Engineer: The target is a type III secretion protein from Pseudomonas, with this sequence: MDDTHFTPEQLANRTGTAVVDHQARKWLVSLPIPERVDFLKRLWTLDFRYSLILLQAAQLPRQENQQLFRYWLHTGHHNAAQELINRLQPLLGETTFWRIASQETLTAPMWDFLNYHGRGRLQRPKGG

The starting antibody Fv, numbered sequentially along each chain, is: VH: EVTLKESGPALVKPTQTLTLTCTFSGFSLDDDDVTVGWIRQPPGKALEWLANINEFDIVRYNPSLKNRLTISKDTSKNQVVLTMTNMDPVDTATYYCARSTPTGVYVWGQGTMVTVSS VL: DIQMTQSPSSLSASVGDRVTITCLASEDVVGKLAWYQQKPGKAPKLLIYAADNLQSGVPSRFSGSGSGTDYTLTISSLQPEDFATYYCQQRRLYPLTFGGGTKVEIK

Here is the predicted structure of the unmutated complex.
């Protein structure tokens, strides 16, 4: 049966088993890229930590990863800041991650948490 | 060419709700890093930021106006709408629609003067 | 909220003068500062973004500088079309806030 599919509600807030996690990863990359992005946005609102874990396996192009990062900077609770750094900095690269984060106008709590966990990397972008 | 134009009433009575529409061309609200918002200026006074809405439908409001503001967009009509409740004579100002990115307001509408008077 | 204080509130100058306008933030804005020019009856126009970057189409006699809480707009040789009111705006944190403005008048 090659019709395995998931909803965000099926995956949210589970202590995932290795079997379910493996199936979700394979299923996600079988989708068209716009549907992967939509699924990850919907999962984010229910379980942001697992959404970021699946993003690492989602095989998205660079542009979509950056757009999701900007989306999460504006929609996420500041408590997500450390997980954003841990999961997205390796994926985007340190230079790109901090350039995008530094360019955005943020709420004070999100700025403070990103700056704290980022060891002060939220600074004026060099070279313009 | 990118343009924005404000429309709405020139005169509003105290306690009424103001509705302003910004009609724009030359860009899509879904373009990357596009934010549209509202800024006002009382006669002879400084600029004051009111509200922004971005390509993700995330809204931000000036907290000094405590739940008086609502901003929304209609991508199919190329419009952004601001409502402001419980108008008072101190709200008399020119209201500007504005297109911005994180670094600044790059395009301004011509502004519309709103007078709040009985 | 980050408060922006501009000084002076007004000044008189002659064509050819060097003019400086300062903007002081109540806390560090990390270079996220814009400058706008506004002529009477007109909408503002962006001059400088990110503290020291000249917007396209703006004459090179305009420059921005500063860091932290202290920022400066400089007009190296004032021209007749530069008589206007100038505003700074911080863009580090919401709510976005403007300075009180500096009116530059002909002497």
């Amino acid at each position: 049966m090659d019709d395995t599919h998931f909803t965000p509600e099926q995956l949210a807030n589970r202590t995932g088993t290795a079997v379910v996690d493996h199936q979700a990863r394979k299923w996600l990359v079988s989708l068209p890229i716009p549907e992967r992005v939509d699924f990850l946005k919907r999962l984010w609102t229910l379980d942001f930590r697992y959404s970021l874990i699946l993003l690492q396996a989602a095989q998205l192009p660079r542009q979509e990863n950056q757009q999701l990062f900007r989306y999460w900077l504006h929609t996420g609770h500041h408590n997500a800041a450390q997980e954003l750094i841990n999961r997205l900095q390796p994926l985007l690269g340190e230079t790109t991650f901090w350039r995008i984060a530094s360019q955005e106008t943020l709420t004070a709590p999100m700025w403070d948490f990103l700056n704290y966990h980022g060891r002060g990397r939220l600074q004026r972008p060099k070279g313009g | 060419e990118v343009t924005l134009k404000e429309s709405g009433p020139a005169l509003v009575k105290p306690t009424q709700t103001l509705t302003l529409t910004c009609t724009f061309s030359g860009f899509s609200l879904d373009d990357d890093d596009v934010t549209v918002g509202w800024i006002r200026q009382p006669p002879g006074k400084a600029l004051e930021w009111l509200a922004n809405i971005n390509e993700f439908d995330i809204v931000r409001y000036n907290p000094s106006l405590k739940n008086r503001l609502t901003i929304s967009k209609d991508t199919s009509k190329n419009q952004v709408v601001l409502t402001m409740t419980n108008m008072d004579p101190v709200d008399t100002a020119t209201y500007y629609c504005a297109r911005s990115t994180p670094t600044g307001v790059y395009v301004w509408g011509q502004g519309t003067m709103v007078t709040v008077s009985s | 909220d980050i408060q922006m204080t501009q000084s002076p509130s007004s000044l008189s100058a002659s064509v050819g003068d060097r003019v400086t306008i300062t903007c002081l933030a109540s806390e560090d804005v990390v270079g996220k500062l814009a400058w706008y020019q506004q002529k009477p009856g007109k909408a503002p126009k962006l001059l400088i973004y990110a503290a020291d970057n000249l917007q396209s189409g703006v004459p090179s006699r305009f420059s921005g500088s500063g860091s932290g809480t202290d920022y400066t707009l400089t007009i190296s040789s004032l021209q007749p079309e530069d008589f206007a009111t100038y505003y700074c705006q911080q863009r580090r944190l919401y709510p976005l806030t403007f300075g009180g403005g500096t009116k530059v008048e002909i002497k």

Where does it sit?

Analyst: On a mostly helical surface. VH meets the target helix carrying Arg70, Tyr71 and His74, while VL meets the target's Glu104 to Thr107 loop and nearby Ala108 and Trp111. Every structure and binding outcome here is computed, not measured.

Engineer: The starting design is our template. What does mutating VH Val105 to Ile do?

Analyst: This CDR-H3 valine has no lasting target contact. Predicted affinity increases, and the candidate becomes the template. Isoleucine makes no lasting contact either, so the effect may be indirect. Among other shifts, VH Phe56 gains contact with target Gln67.

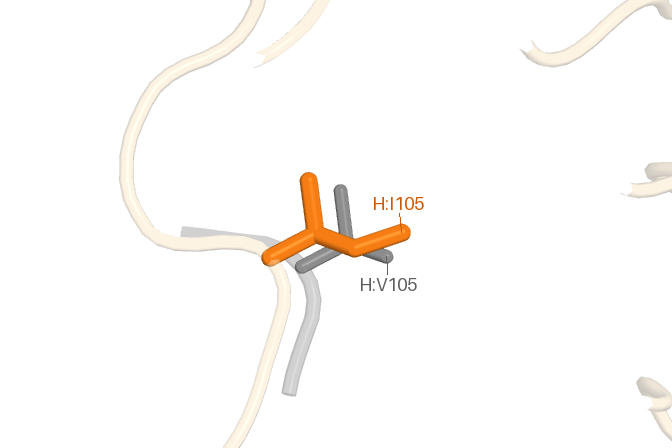
VH Val105 to Ile, with the old side chain gray and the new orange; target residues, blue in close-ups, are too distant to appear. Only one of the repeated predictions is pictured each time, with dashes for its possible hydrogen bonds; the description keeps to bonds found in a majority of the models.

Engineer: And VH Arg60 to His with VL Tyr94 to Ser?

Analyst: Arg60 hydrogen-bonds to the backbone of target His74. Tyr94, in CDR-L3, rests against target Thr105 and shares a backbone hydrogen bond with Leu106. The candidate is far less likely to bind, by the model. It has no reliable placement, so neither mutation can be singled out.

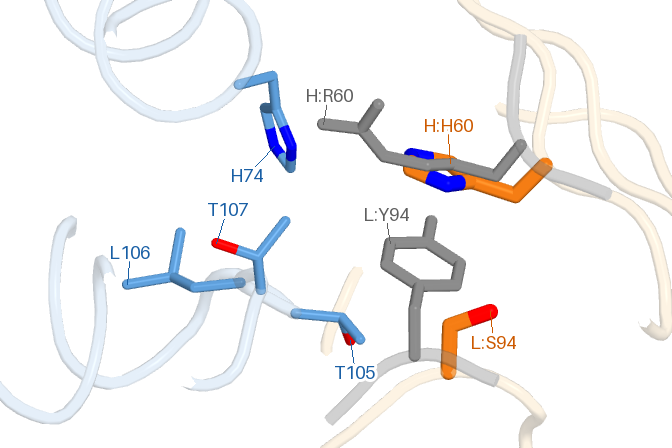
VH Arg60 to His and VL Tyr94 to Ser, near target His74, Thr105 and Leu106.

Engineer: What about VL Leu93 to Met with VL Tyr94 to Lys?

Analyst: Leu93 lies against target Ala108 and Trp111, beside Tyr94's hold on the loop. Predicted affinity decreases sharply. No dependable pose emerges; either mutation might disturb this largely nonpolar patch.

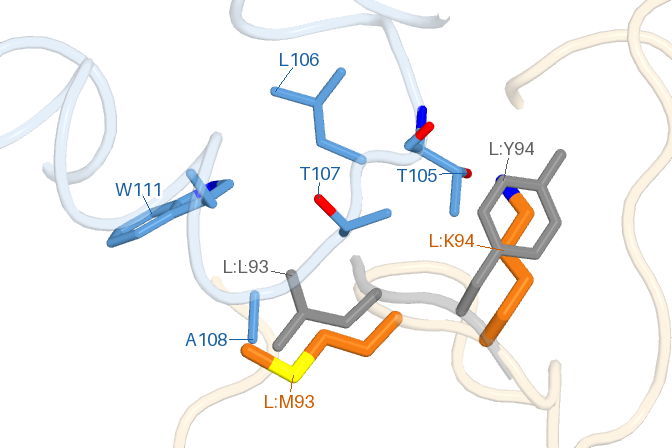
VL Leu93 to Met and Tyr94 to Lys, overlaid on the template's pose near target Thr105, Ala108 and Trp111.

Engineer: How about VH Ile105 to Thr with VL Arg92 to Lys?

Analyst: Ile105 has no steady partner, and Arg92 leans on target Trp111. The modelled interaction gets stronger, and both mutations enter the template. Thr105 also lacks a partner, while Lys92 keeps the Trp111 contact and adds a backbone hydrogen bond to target Leu106. VL also regains bonds to target Arg124. CDR-L3 may sit better, but the credit cannot be divided.

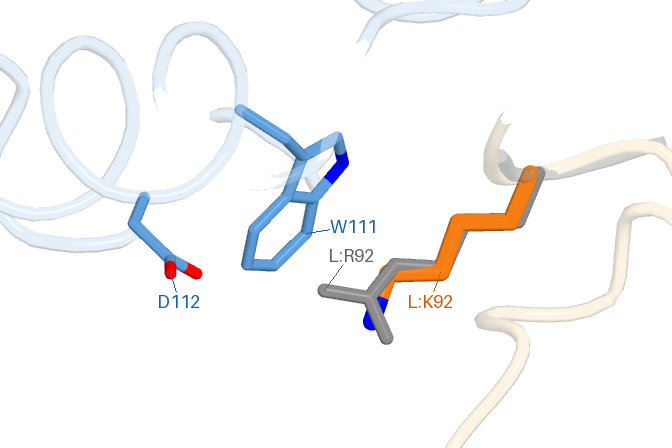
VL Arg92 to Lys, beside target Trp111 and Asp112.

Engineer: What follows from VL Lys92 to Arg with VL Leu96 to Ile?

Analyst: Lys92 holds target Leu106 and Trp111, while Leu96 only grazes Thr105. The pair is predicted to diminish binding greatly, leaving no trustworthy pose. Earlier templates accommodated Arg92, which casts suspicion on Ile96 without isolating it.

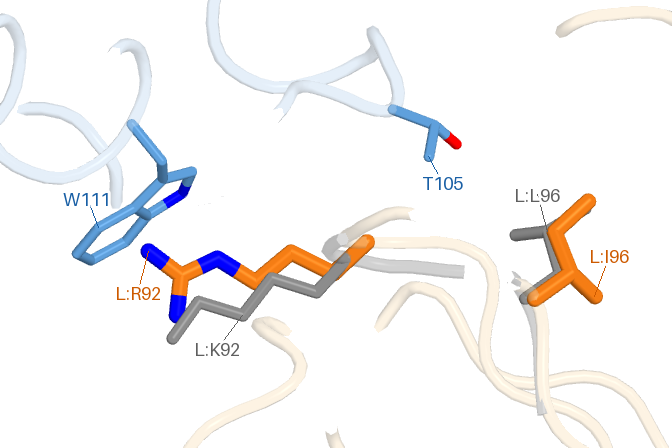
VL Lys92 to Arg and Leu96 to Ile, overlaid on the template's pose near target Thr105 and Trp111.

Engineer: And VL Leu93 to Gly?

Analyst: The leucine still covers target Ala108 and Trp111. Without it, the modelled interaction gets much weaker. Glycine merely brushes target Thr105 and Leu106, and VL Lys92 and Tyr94 both lose their backbone bonds to Leu106. Leucine probably supplies hydrophobic packing and steadies a loop that glycine leaves too flexible.

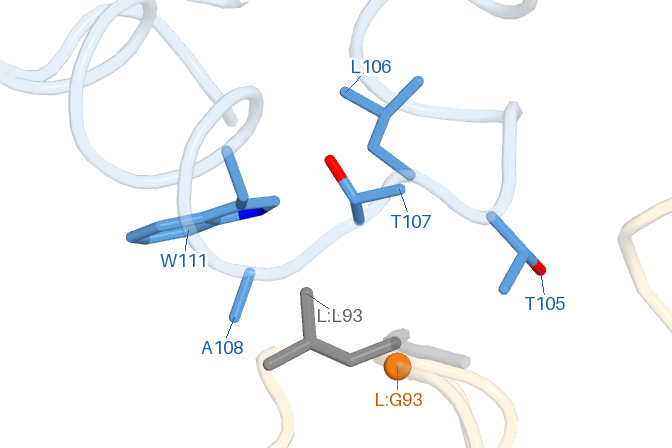
VL Leu93 to Gly, with target Thr105, Leu106, Ala108 and Trp111.

Engineer: What about VH Phe56 to Tyr with VL Lys92 to Arg?

Analyst: Phe56, in CDR-H2, presses against target Gln67, Arg70 and Tyr71; Lys92 meets Leu106 and Trp111. Predicted affinity decreases steeply. Tyr56 loses the Arg70 contact, while Arg92 keeps lysine's contacts and adds a salt bridge to target Asp112. The tyrosine may fit poorly, though either mutation could be responsible.

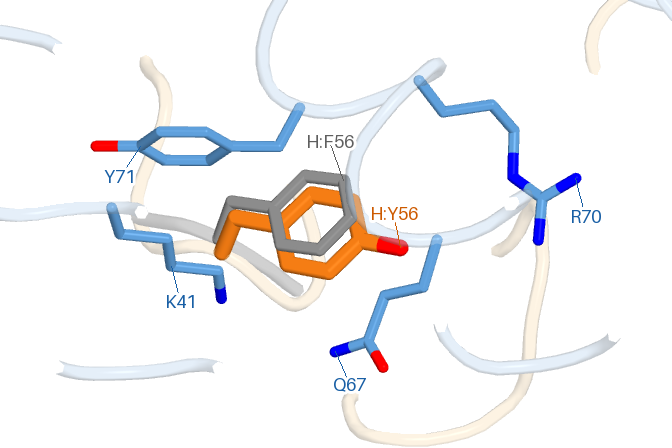
VH Phe56 to Tyr, among target Lys41, Gln67, Arg70 and Tyr71.

Engineer: How does VL Tyr94 to Phe fare?

Analyst: Tyr94 touches target Thr105 and bonds to Leu106 through its backbone. Predicted affinity is about unchanged, so the template keeps tyrosine. Phenylalanine preserves both contacts and also packs against Leu106, suggesting that the hydroxyl is dispensable.

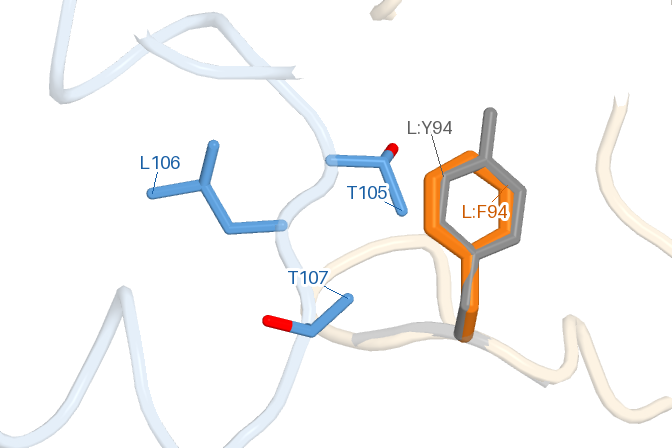
VL Tyr94 to Phe, beside target Thr105, Leu106 and Thr107.

Engineer: And VH Asp32 to Arg?

Analyst: In the template, this CDR-H1 aspartate only skims target Gln67. The model makes this candidate far less likely to bind and cannot place it reliably. A long, positive side chain may crowd the helix or repel nearby target Arg70.

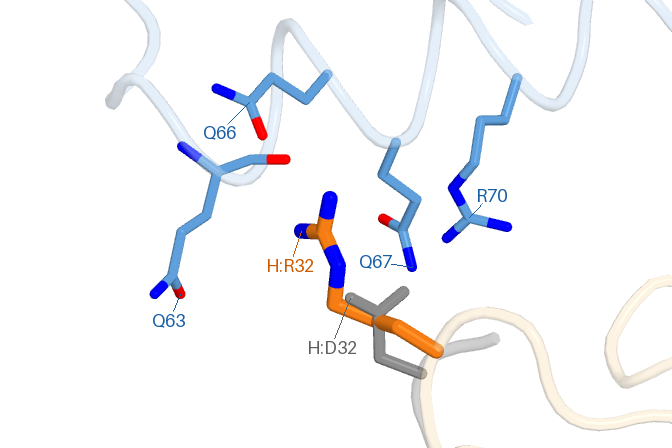
VH Asp32 to Arg, overlaid on the template's pose near target Gln63, Gln67 and Arg70.

Engineer: What about VH Asn54 to Arg with VL Tyr94 to Phe?

Analyst: Asn54, in CDR-H2, has no persistent contact; Tyr94 meets target Thr105 and Leu106. The pair is predicted to boost binding, and both join the template. Arg54 forms a salt bridge with target Glu104, despite lying near positive Arg70, and Phe94 again adds packing against Leu106. Since Phe94 alone changed little, Arg54 probably drives the gain.

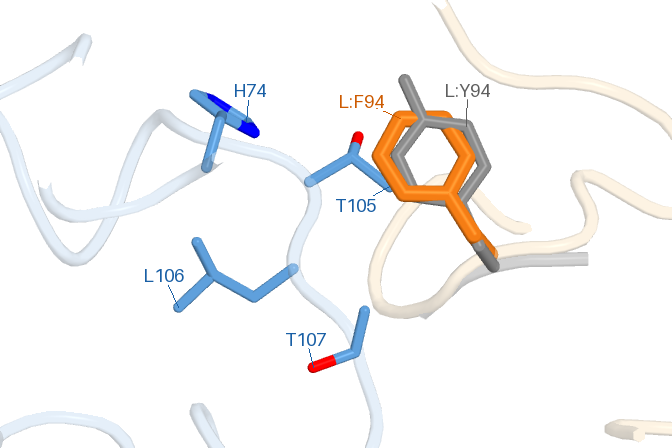
VL Tyr94 to Phe, with target His74, Thr105 and Leu106.

Engineer: What does VH Phe56 to Tyr do alone?

Analyst: Phe56 now nestles among target Val37, Lys41, Gln67 and Tyr71. The modelled interaction gets far weaker. Tyrosine keeps no steady contact, and the bonds from VH Asp32 to target Gln67 and VH Asp33 to target Arg70 disappear. This niche seems unable to accommodate an added polar hydroxyl.

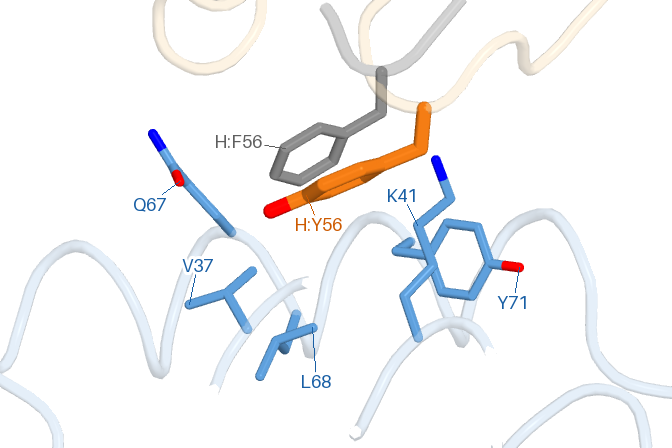
VH Phe56 to Tyr, among target Val37, Lys41, Gln67 and Tyr71.

Engineer: And VL Lys92 to His?

Analyst: Lys92 still bonds to target Leu106 and lies against Trp111. A large decrease in predicted affinity follows. Histidine retains both contacts, yet VH Asp32 and Asp33 lose their bonds to target Gln67 and Arg70. The shorter, stiffer side chain may shift how the whole Fv sits.

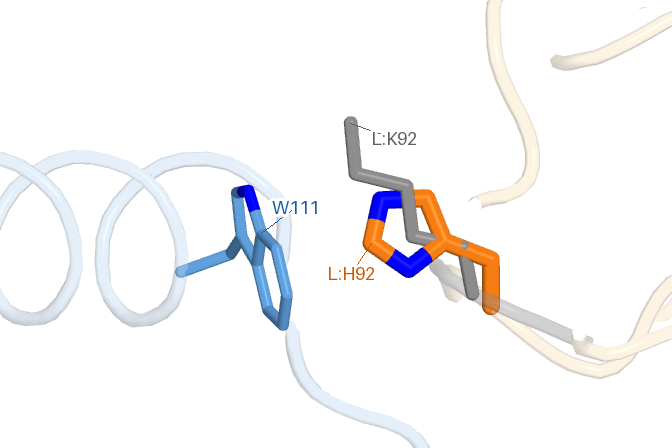
VL Lys92 to His, beside target Trp111.

Engineer: How about VL Arg91 to Lys with VL Lys92 to Ser?

Analyst: Arg91's backbone hydrogen-bonds to target Thr105, next to Lys92's contacts with Leu106 and Trp111. Binding becomes much less likely, by the model, and no convincing pose remains. Serine may be too short to cover Trp111, or Arg91 may help shape CDR-L3.

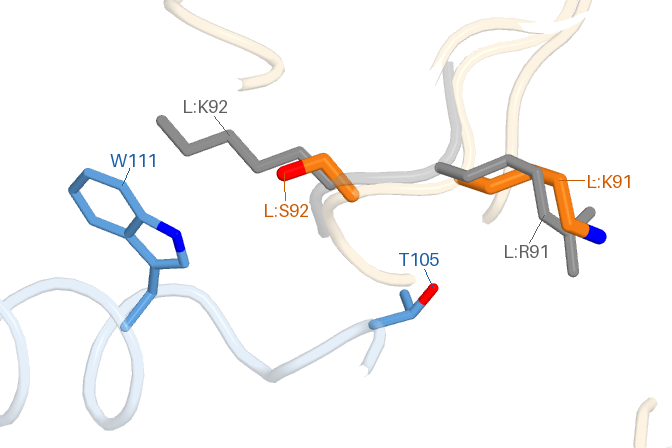
VL Arg91 to Lys and Lys92 to Ser, overlaid on the template's pose near target Thr105 and Trp111.

Engineer: And VH Ile58 to Val?

Analyst: This CDR-H2 isoleucine sits against target Tyr71 and His74. The mutation is predicted to diminish binding greatly. Valine, one carbon smaller, touches the same residues, so the contacts do not explain the drop.

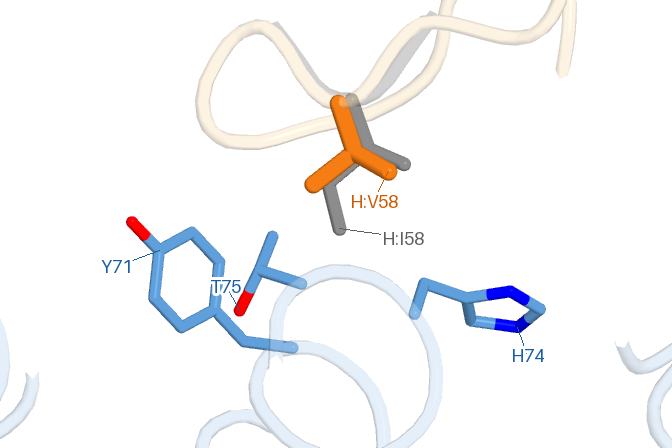
VH Ile58 to Val, near target Tyr71, His74 and Thr75.

Engineer: Which design comes out best?

Analyst: The template carrying VH Arg54 and Thr105 with VL Lys92 and Phe94. Its predicted binding is far stronger than the starting design's, with moderate confidence in the interface. Its sequence is: VH: EVTLKESGPALVKPTQTLTLTCTFSGFSLDDDDVTVGWIRQPPGKALEWLANIREFDIVRYNPSLKNRLTISKDTSKNQVVLTMTNMDPVDTATYYCARSTPTGTYVWGQGTMVTVSS VL: DIQMTQSPSSLSASVGDRVTITCLASEDVVGKLAWYQQKPGKAPKLLIYAADNLQSGVPSRFSGSGSGTDYTLTISSLQPEDFATYYCQQRKLFPLTFGGGTKVEIK

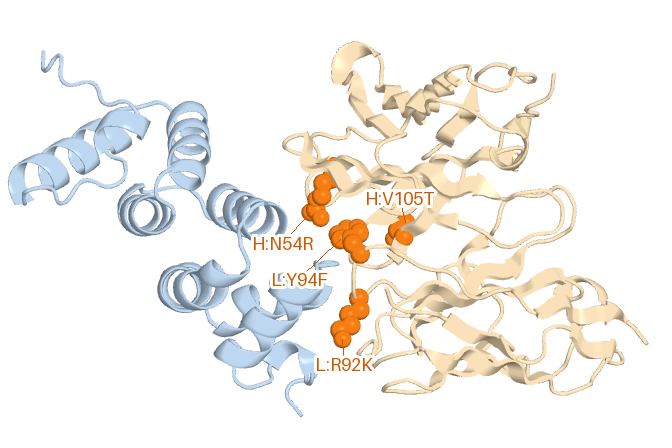
The final complex, with the target pale blue, the binder pale orange and side chains changed from the start as orange spheres.

Engineer: So what does this target want from a binder?

Analyst: In VL, the predictions favor a CDR-L3 whose backbone pairs with target Leu106, with Arg91 retained, lysine at 92 and leucine at 93 against target Trp111, and an aromatic ring at 94. In VH, they favor hydrophobic Phe56 and Ile58 around target Tyr71, Asp32 and Asp33 facing target Gln67 and Arg70, and Arg54 reaching target Glu104. They argue against arginine at VH 32, tyrosine at VH 56, valine at VH 58, histidine at VL 92 and glycine at VL 93.